Designing a minibinder against a DUF1488 protein

The binder covers two stretches of the target's surface: a pair of strands with the short loop between them, and a neighboring arginine-rich loop that leads into another strand. The target is a DUF1488 domain-containing protein from Hyphomicrobiales, and the binder has 79 residues.

Target sequence: MMAISFPNTSRSYDPLKRCVRFWGYDSTFEISFYLAEDALQKFSPQPQMDEAVSLSVFDGNRKRIERAAHAAYERQRRSFYMLSKADF

Starting binder: NKNPITLHMTIRKSGGKVHSFISVETEDDKKFEKVMELFKEWLKKEGASDFPPSDYSEKQIKIFKKVFKKLKKYVKKNQ

Predicted starting complex, target first:
Amino acid sequence: MMAISFPNTSRSYDPLKRCVRFWGYDSTFEISFYLAEDALQKFSPQPQMDEAVSLSVFDGNRKRIERAAHAAYERQRRSFYMLSKADF
Amino acid sequence: NKNPITLHMTIRKSGGKVHSFISVETEDDKKFEKVMELFKEWLKKEGASDFPPSDYSEKQIKIFKKVFKKLKKYVKKNQ
């Protein structure tokens, strides 16, 4: 049994940080994850990553992103994480 | 207070189900782990098992709120 789960597909774009936010759940605790633009660019190089493109790239790579998020949580319990290209 | 810790409880209705969860705002990983441990311990003492974010009964919500109130007092006292 995994220590953290991703039971839904919720995610949102943060235009100021240029990242995609999503959430995992450790029991009743909500854990925030942010996927940095450099990771999105690694998955699908684009000249510009607006909200629509960022969410599309996120959705197409969700399983890979969730595996990285799970690994990060297993290494160190935190209430939030910034995942970058180095995490892939 | 250099490293404040903030707790937020959310009760959300989605797809006809009630979801209840806690978010903890802190950059202090040890405080985060302690808060999680205390909440789980206190929830178990109240006779509620650890839950995934899924359908909660009114009784479970009351227990959840009661334990959350204790957790907030602990955090305030230990800031």

All structures and binding effects described here are computed, and none is measured. Each step alters the reference, meaning the best design so far, and is compared with it. Changes are always in the binder, and the residues it touches are always the target's.

1. E27S+F32H alters a loop glutamate that rests on target F80 and a first-helix phenylalanine that lies against target I31, R77, R78 and S79. Predicted affinity is far lower, and the starting design remains the reference. The variant has no reliable placement on the target. A smaller, more polar histidine may fill the site poorly, though the serine could also contribute.

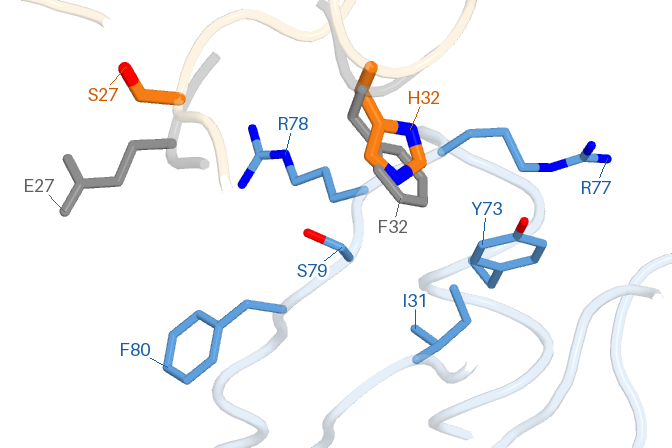
F32H and E27S near target I31, R77, R78 and F80, with old side chains gray, new ones orange and target residues blue. Only one of the repeated predictions is pictured each time, with dashes for its possible hydrogen bonds; the text counts only contacts that most of the models share.

2. I22T+F32W+E33D revisits F32, along with E33, which touches target R77, and I22, a second-strand residue that contacts target F29 and pairs its backbone with target T28 and E30. The variant ranks far lower and is dropped. No dependable complex emerges. Tryptophan may crowd its site, while threonine offers the target's ring less nonpolar surface.

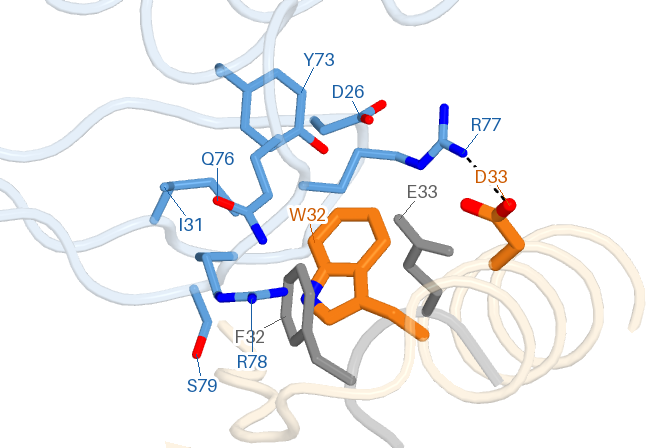
F32W and E33D beside target I31, Q76, R77 and R78.

3. In D29L+K40N+F51L, two first-helix salt bridges are involved: binder D29 with target R78, and binder K40 with target D26. Loop residue F51 shares a backbone hydrogen bond with target T28. The set is predicted to diminish binding and is not kept. Leucine 29 still touches target Q76 and R78, but both bridges and the backbone bond disappear, as does binder D50's bond to target S27. A new bridge from binder E33 to target R77 apparently cannot compensate.

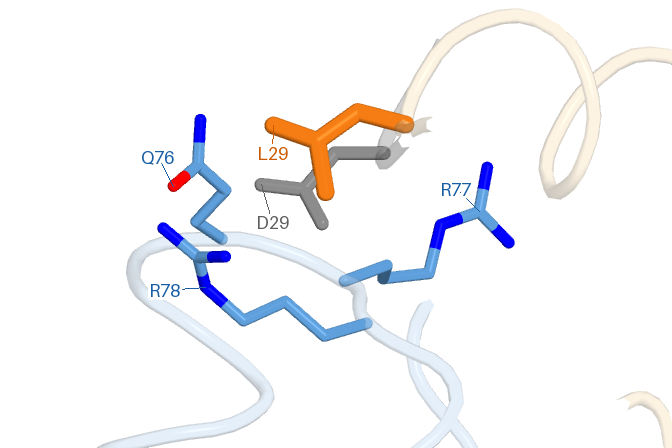
D29L next to target Q76, R77 and R78.

4. F21Y+I22Y+F32D changes strand residue F21, which leans on target Y25 and E30, together with I22 over target F29 and F32 against the arginine loop. This is expected to be a much weaker binder, so the reference stands. Its position on the target is uncertain. Aspartate might seem suited to nearby arginines, but it probably cannot replace the broad packing surface of a ring.

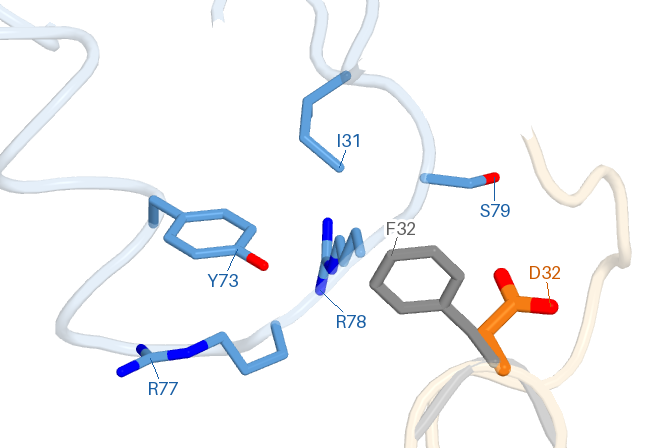
F32D, overlaid on the earlier design's pose, near target I31, R77, R78 and S79.

5. E25D+D29T shortens a strand glutamate that only grazes target S79 and replaces the aspartate paired with target R78. Predicted affinity falls, and neither change is retained. Position 25 stays marginal, while threonine hydrogen-bonds to target Q76 and loses R78. The missing charge pair is the likelier cause.

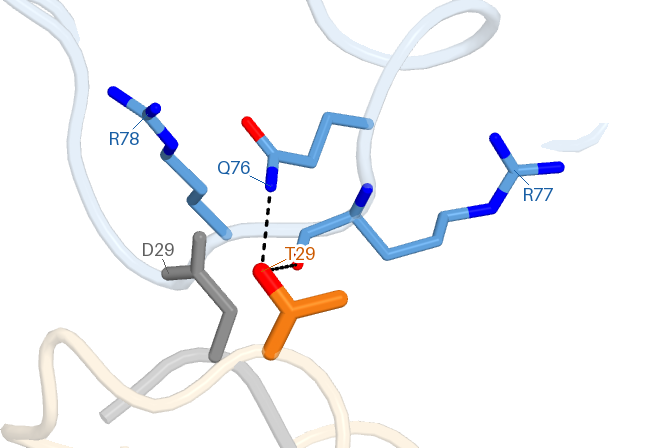
D29T with target Q76, R77 and R78.

6. F32S+M36Y+F39L runs along the first helix, where F32 meets the arginine loop, M36 touches target F29, and F39 covers target T28 and F29. The design ranks much lower and is discarded. It yields no trustworthy bound arrangement, plausibly because the whole nonpolar face of this helix is reshaped at once.

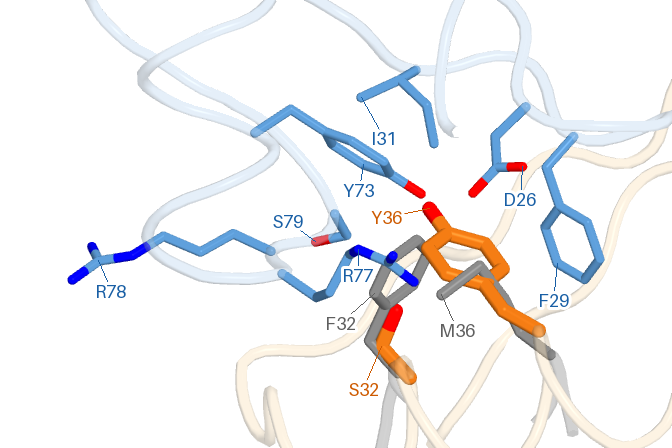
M36Y and F32S near target F29, I31 and R77.

7. F32L+E33F+P53A replaces the ring beside target I31, the glutamate on target R77 and a loop proline touching target Y25. Predicted affinity falls steeply, leaving the reference as it is. The binding mode is unresolved. Leucine offers less surface than phenylalanine and alanine may loosen the loop, but their effects cannot be separated from that of the new ring at 33.

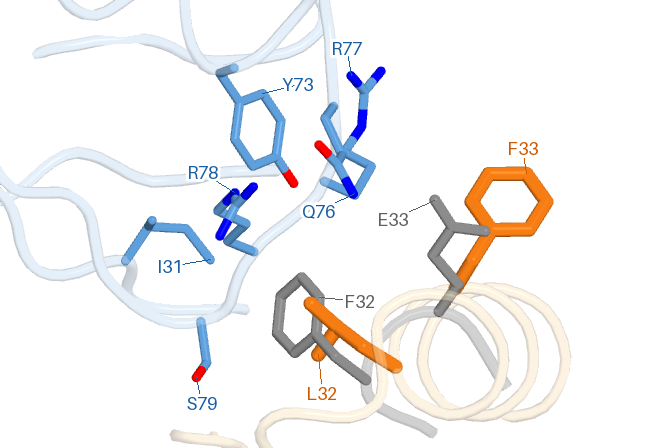
F32L and E33F by target I31, Q76, R77 and R78.

8. I22K+V24S changes two strand residues that both contact target F29; the backbone of V24 also bonds to target S79. The pair is predicted to diminish binding sharply and is set aside. No convincing complex forms in the model. Charged and polar side chains are probably poor company for the target's phenylalanine.

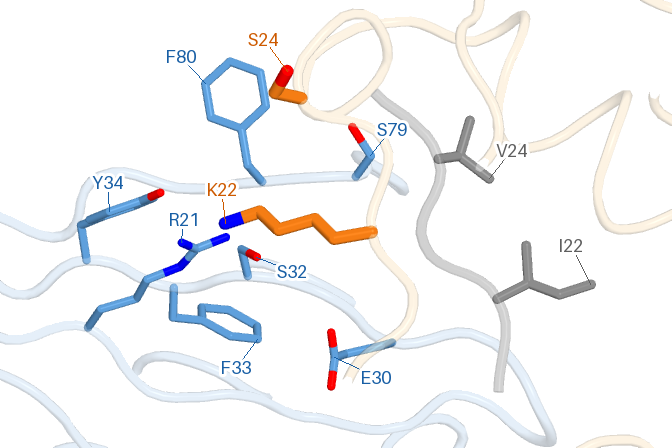
I22K and V24S, overlaid on the earlier design's pose, with target E30, S32, S79 and F80.

9. E27K+F32L+F64I involves the contact with target F80, the ring against the arginine loop, and a second-helix phenylalanine on target T28. It ranks lower and is not adopted. Lysine loses steady contact, isoleucine hardly reaches target T28, and leucine keeps target R77, R78 and S79 but misses I31. Thinner packing is a reasonable explanation. Because this variant has a defined pose, F32L alone is unlikely to explain step 7.

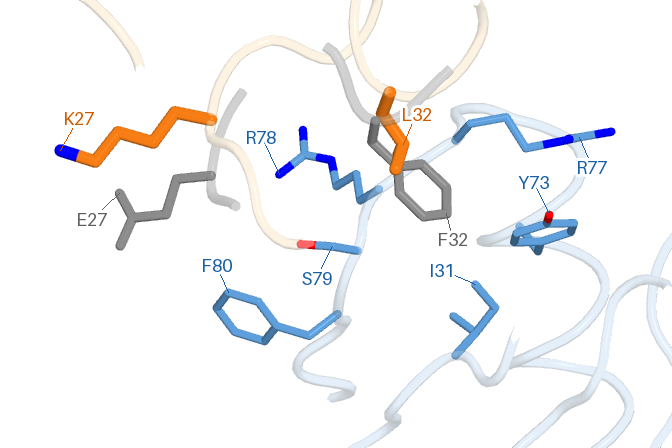
F32L and E27K near target I31, R77, R78 and F80.

10. I22M+D29S+F39Y alters the strand residue on target F29, the partner of target R78, and the ring over target T28 and F29. Predicted affinity is lower, so the reference is unchanged. Methionine preserves the strand pairing and packing. Serine trades the salt bridge for a bond to target R77's backbone, and binder positions 39 and 64 both lose target T28. As in steps 3 and 5, losing the R78 bridge may matter.

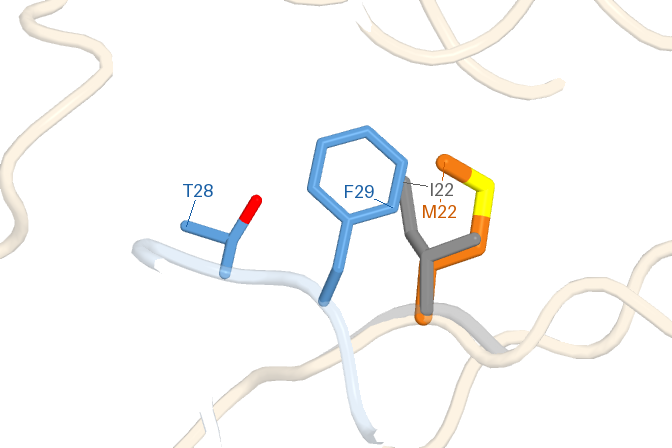
I22M beside target T28 and F29.

11. F21R+I22D+M36D puts charges where F21 touches target Y25 and E30, and where I22 and M36 touch target F29. A far weaker binder is expected, and the changes are dropped. The model finds no reliable fit. Burying two carboxylates against an aromatic ring would likely be costly.

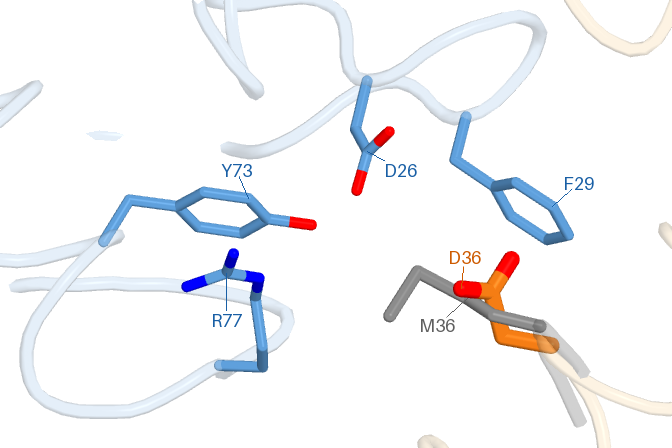
M36D, overlaid on the earlier design's pose, near target D26, F29, Y73 and R77.

12. S20I+F21I+D50L changes a strand serine whose backbone bonds to target T28, the ring on target Y25 and E30, and a loop aspartate hydrogen-bonded to target S27. Predicted affinity rises, and this becomes the reference. Leucine bonds to target S27 through its backbone and packs against T28 and F29, while binder Y56 also reaches target T28. The isoleucines make fewer contacts than their predecessors, and binder K40 loses its salt bridge. Added nonpolar cover from leucine may outweigh these losses, though it is not tested alone.

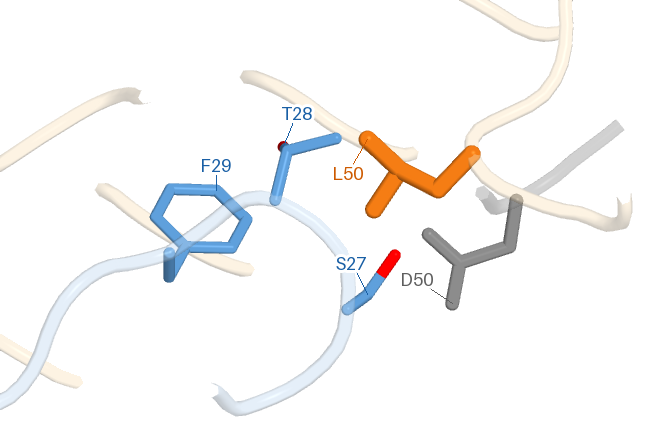
D50L with target S27, T28 and F29.

13. I5V+E33V+Y56F changes a loop residue with no lasting target contact, the glutamate on target R77, and the loop tyrosine on target T28. The variant ranks higher, and all three changes carry forward. Position 5 remains out of contact, and the other two now only brush their partners. The contacts do not explain the gain.

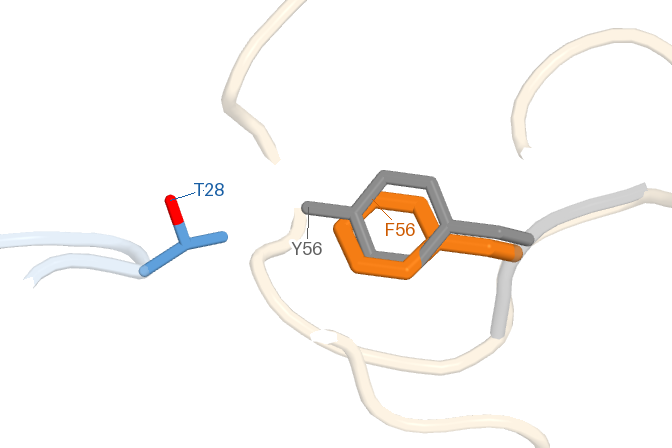
Y56F beside target T28.

14. D29F+F32Y+M36L returns to the first helix and its contacts with target R78, the rest of the arginine loop, and target F29. Predicted affinity is much lower, so the step 13 design stays. No pose can be trusted. Phenylalanine cannot form the salt bridge, and the extra hydroxyl at 32 may fit badly, but no single change can be blamed.

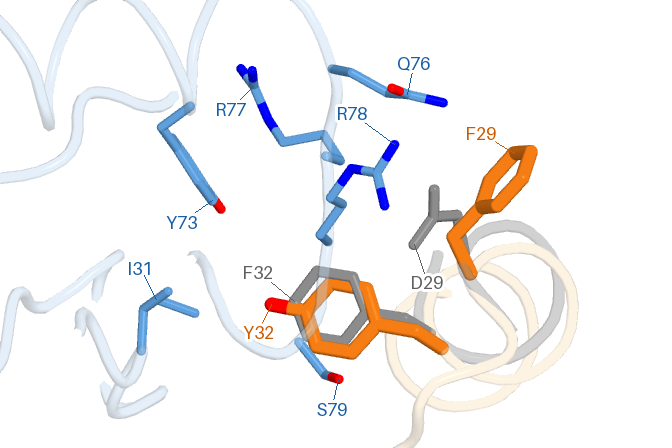
F32Y and D29F near target I31, Q76, R77 and R78.

15. E27M+F56A replaces the glutamate on target F80 and the ring that skims target T28. Predicted affinity is about the same, and the reference is kept. Methionine still touches target F80, while alanine makes no steady contact and binder I22 and F64 pick up target T28. Neither the charge at 27 nor the ring at 56 seems essential.

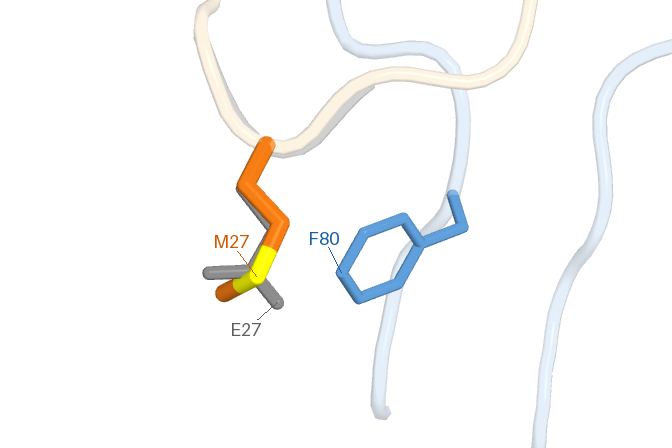
E27M next to target F80.

16. F51K+F64Y changes a loop residue that by now has no steady target contact and a helix residue that just grazes target T28. The pair is predicted to boost binding and becomes the reference. Lysine's backbone bonds to target T28, and tyrosine packs against that residue. Binder I20 and I22 also gain contacts there, and binder I21 reaches target Y25. The benefit probably comes from closer seating around the target's short loop, with no new salt bridge involved.

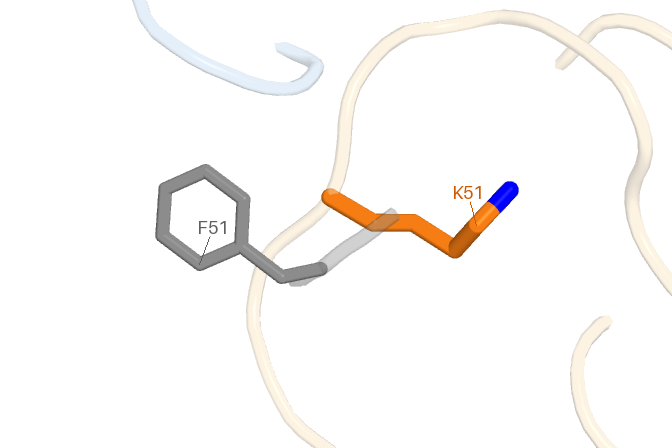
Close-up of F51K in the binder.

17. I22Y+E27R alters the strand residue now touching target T28 and F29, and the glutamate on target F80. It is expected to be a weaker binder and is not kept. Arginine still touches target F80. Tyrosine preserves the backbone pairing but loses its packing on target T28; binder I20 also loses its bond there, and binder L50 leaves target F29. The larger ring may unsettle its neighbors.

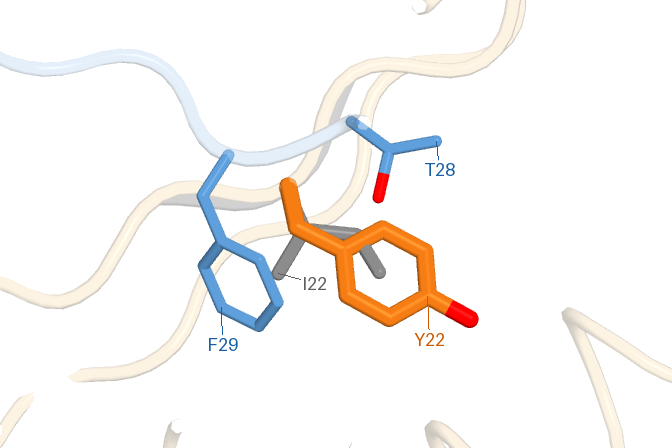
I22Y beside target T28 and F29.

The best design is the one from step 16, carrying I5V+S20I+F21I+E33V+D50L+F51K+Y56F+F64Y. It ranks far higher than the start, and its interface is predicted with confidence.

Final binder: NKNPVTLHMTIRKSGGKVHIIISVETEDDKKFVKVMELFKEWLKKEGASLKPPSDFSEKQIKIYKKVFKKLKKYVKKNQ

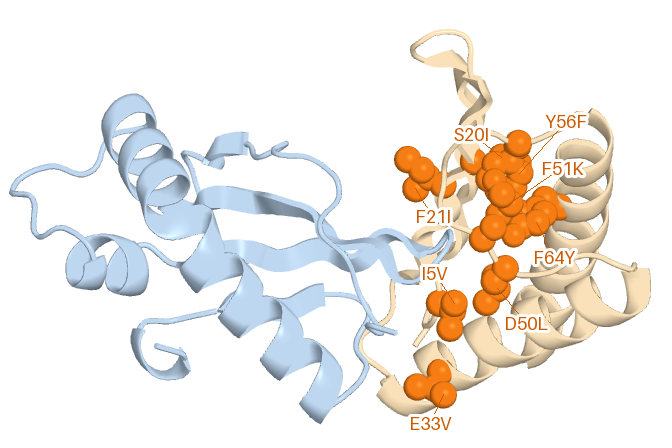
The final complex, with the target pale blue, the binder pale orange and side chains that differ from the start as orange spheres.

The predictions favor a binder strand that pairs with target T28 and E30, with nonpolar side chains gathered around target F29: binder I22, V24, M36, F39 and L50. Around target T28, they favor backbone bonds from binder positions 20 and 51 and packing from binder P53 and Y64. At the arginine loop, they favor phenylalanine at binder position 32 and aspartate at 29 to pair with target R78. Every variant replacing binder I22, D29 or F32 ranks lower, though always with other changes present. Binder positions 27, 33 and 56 appear more forgiving. The predictions argue against placing charged or small polar groups on target F29, giving up the R78 salt bridge, or resizing the ring at binder position 32.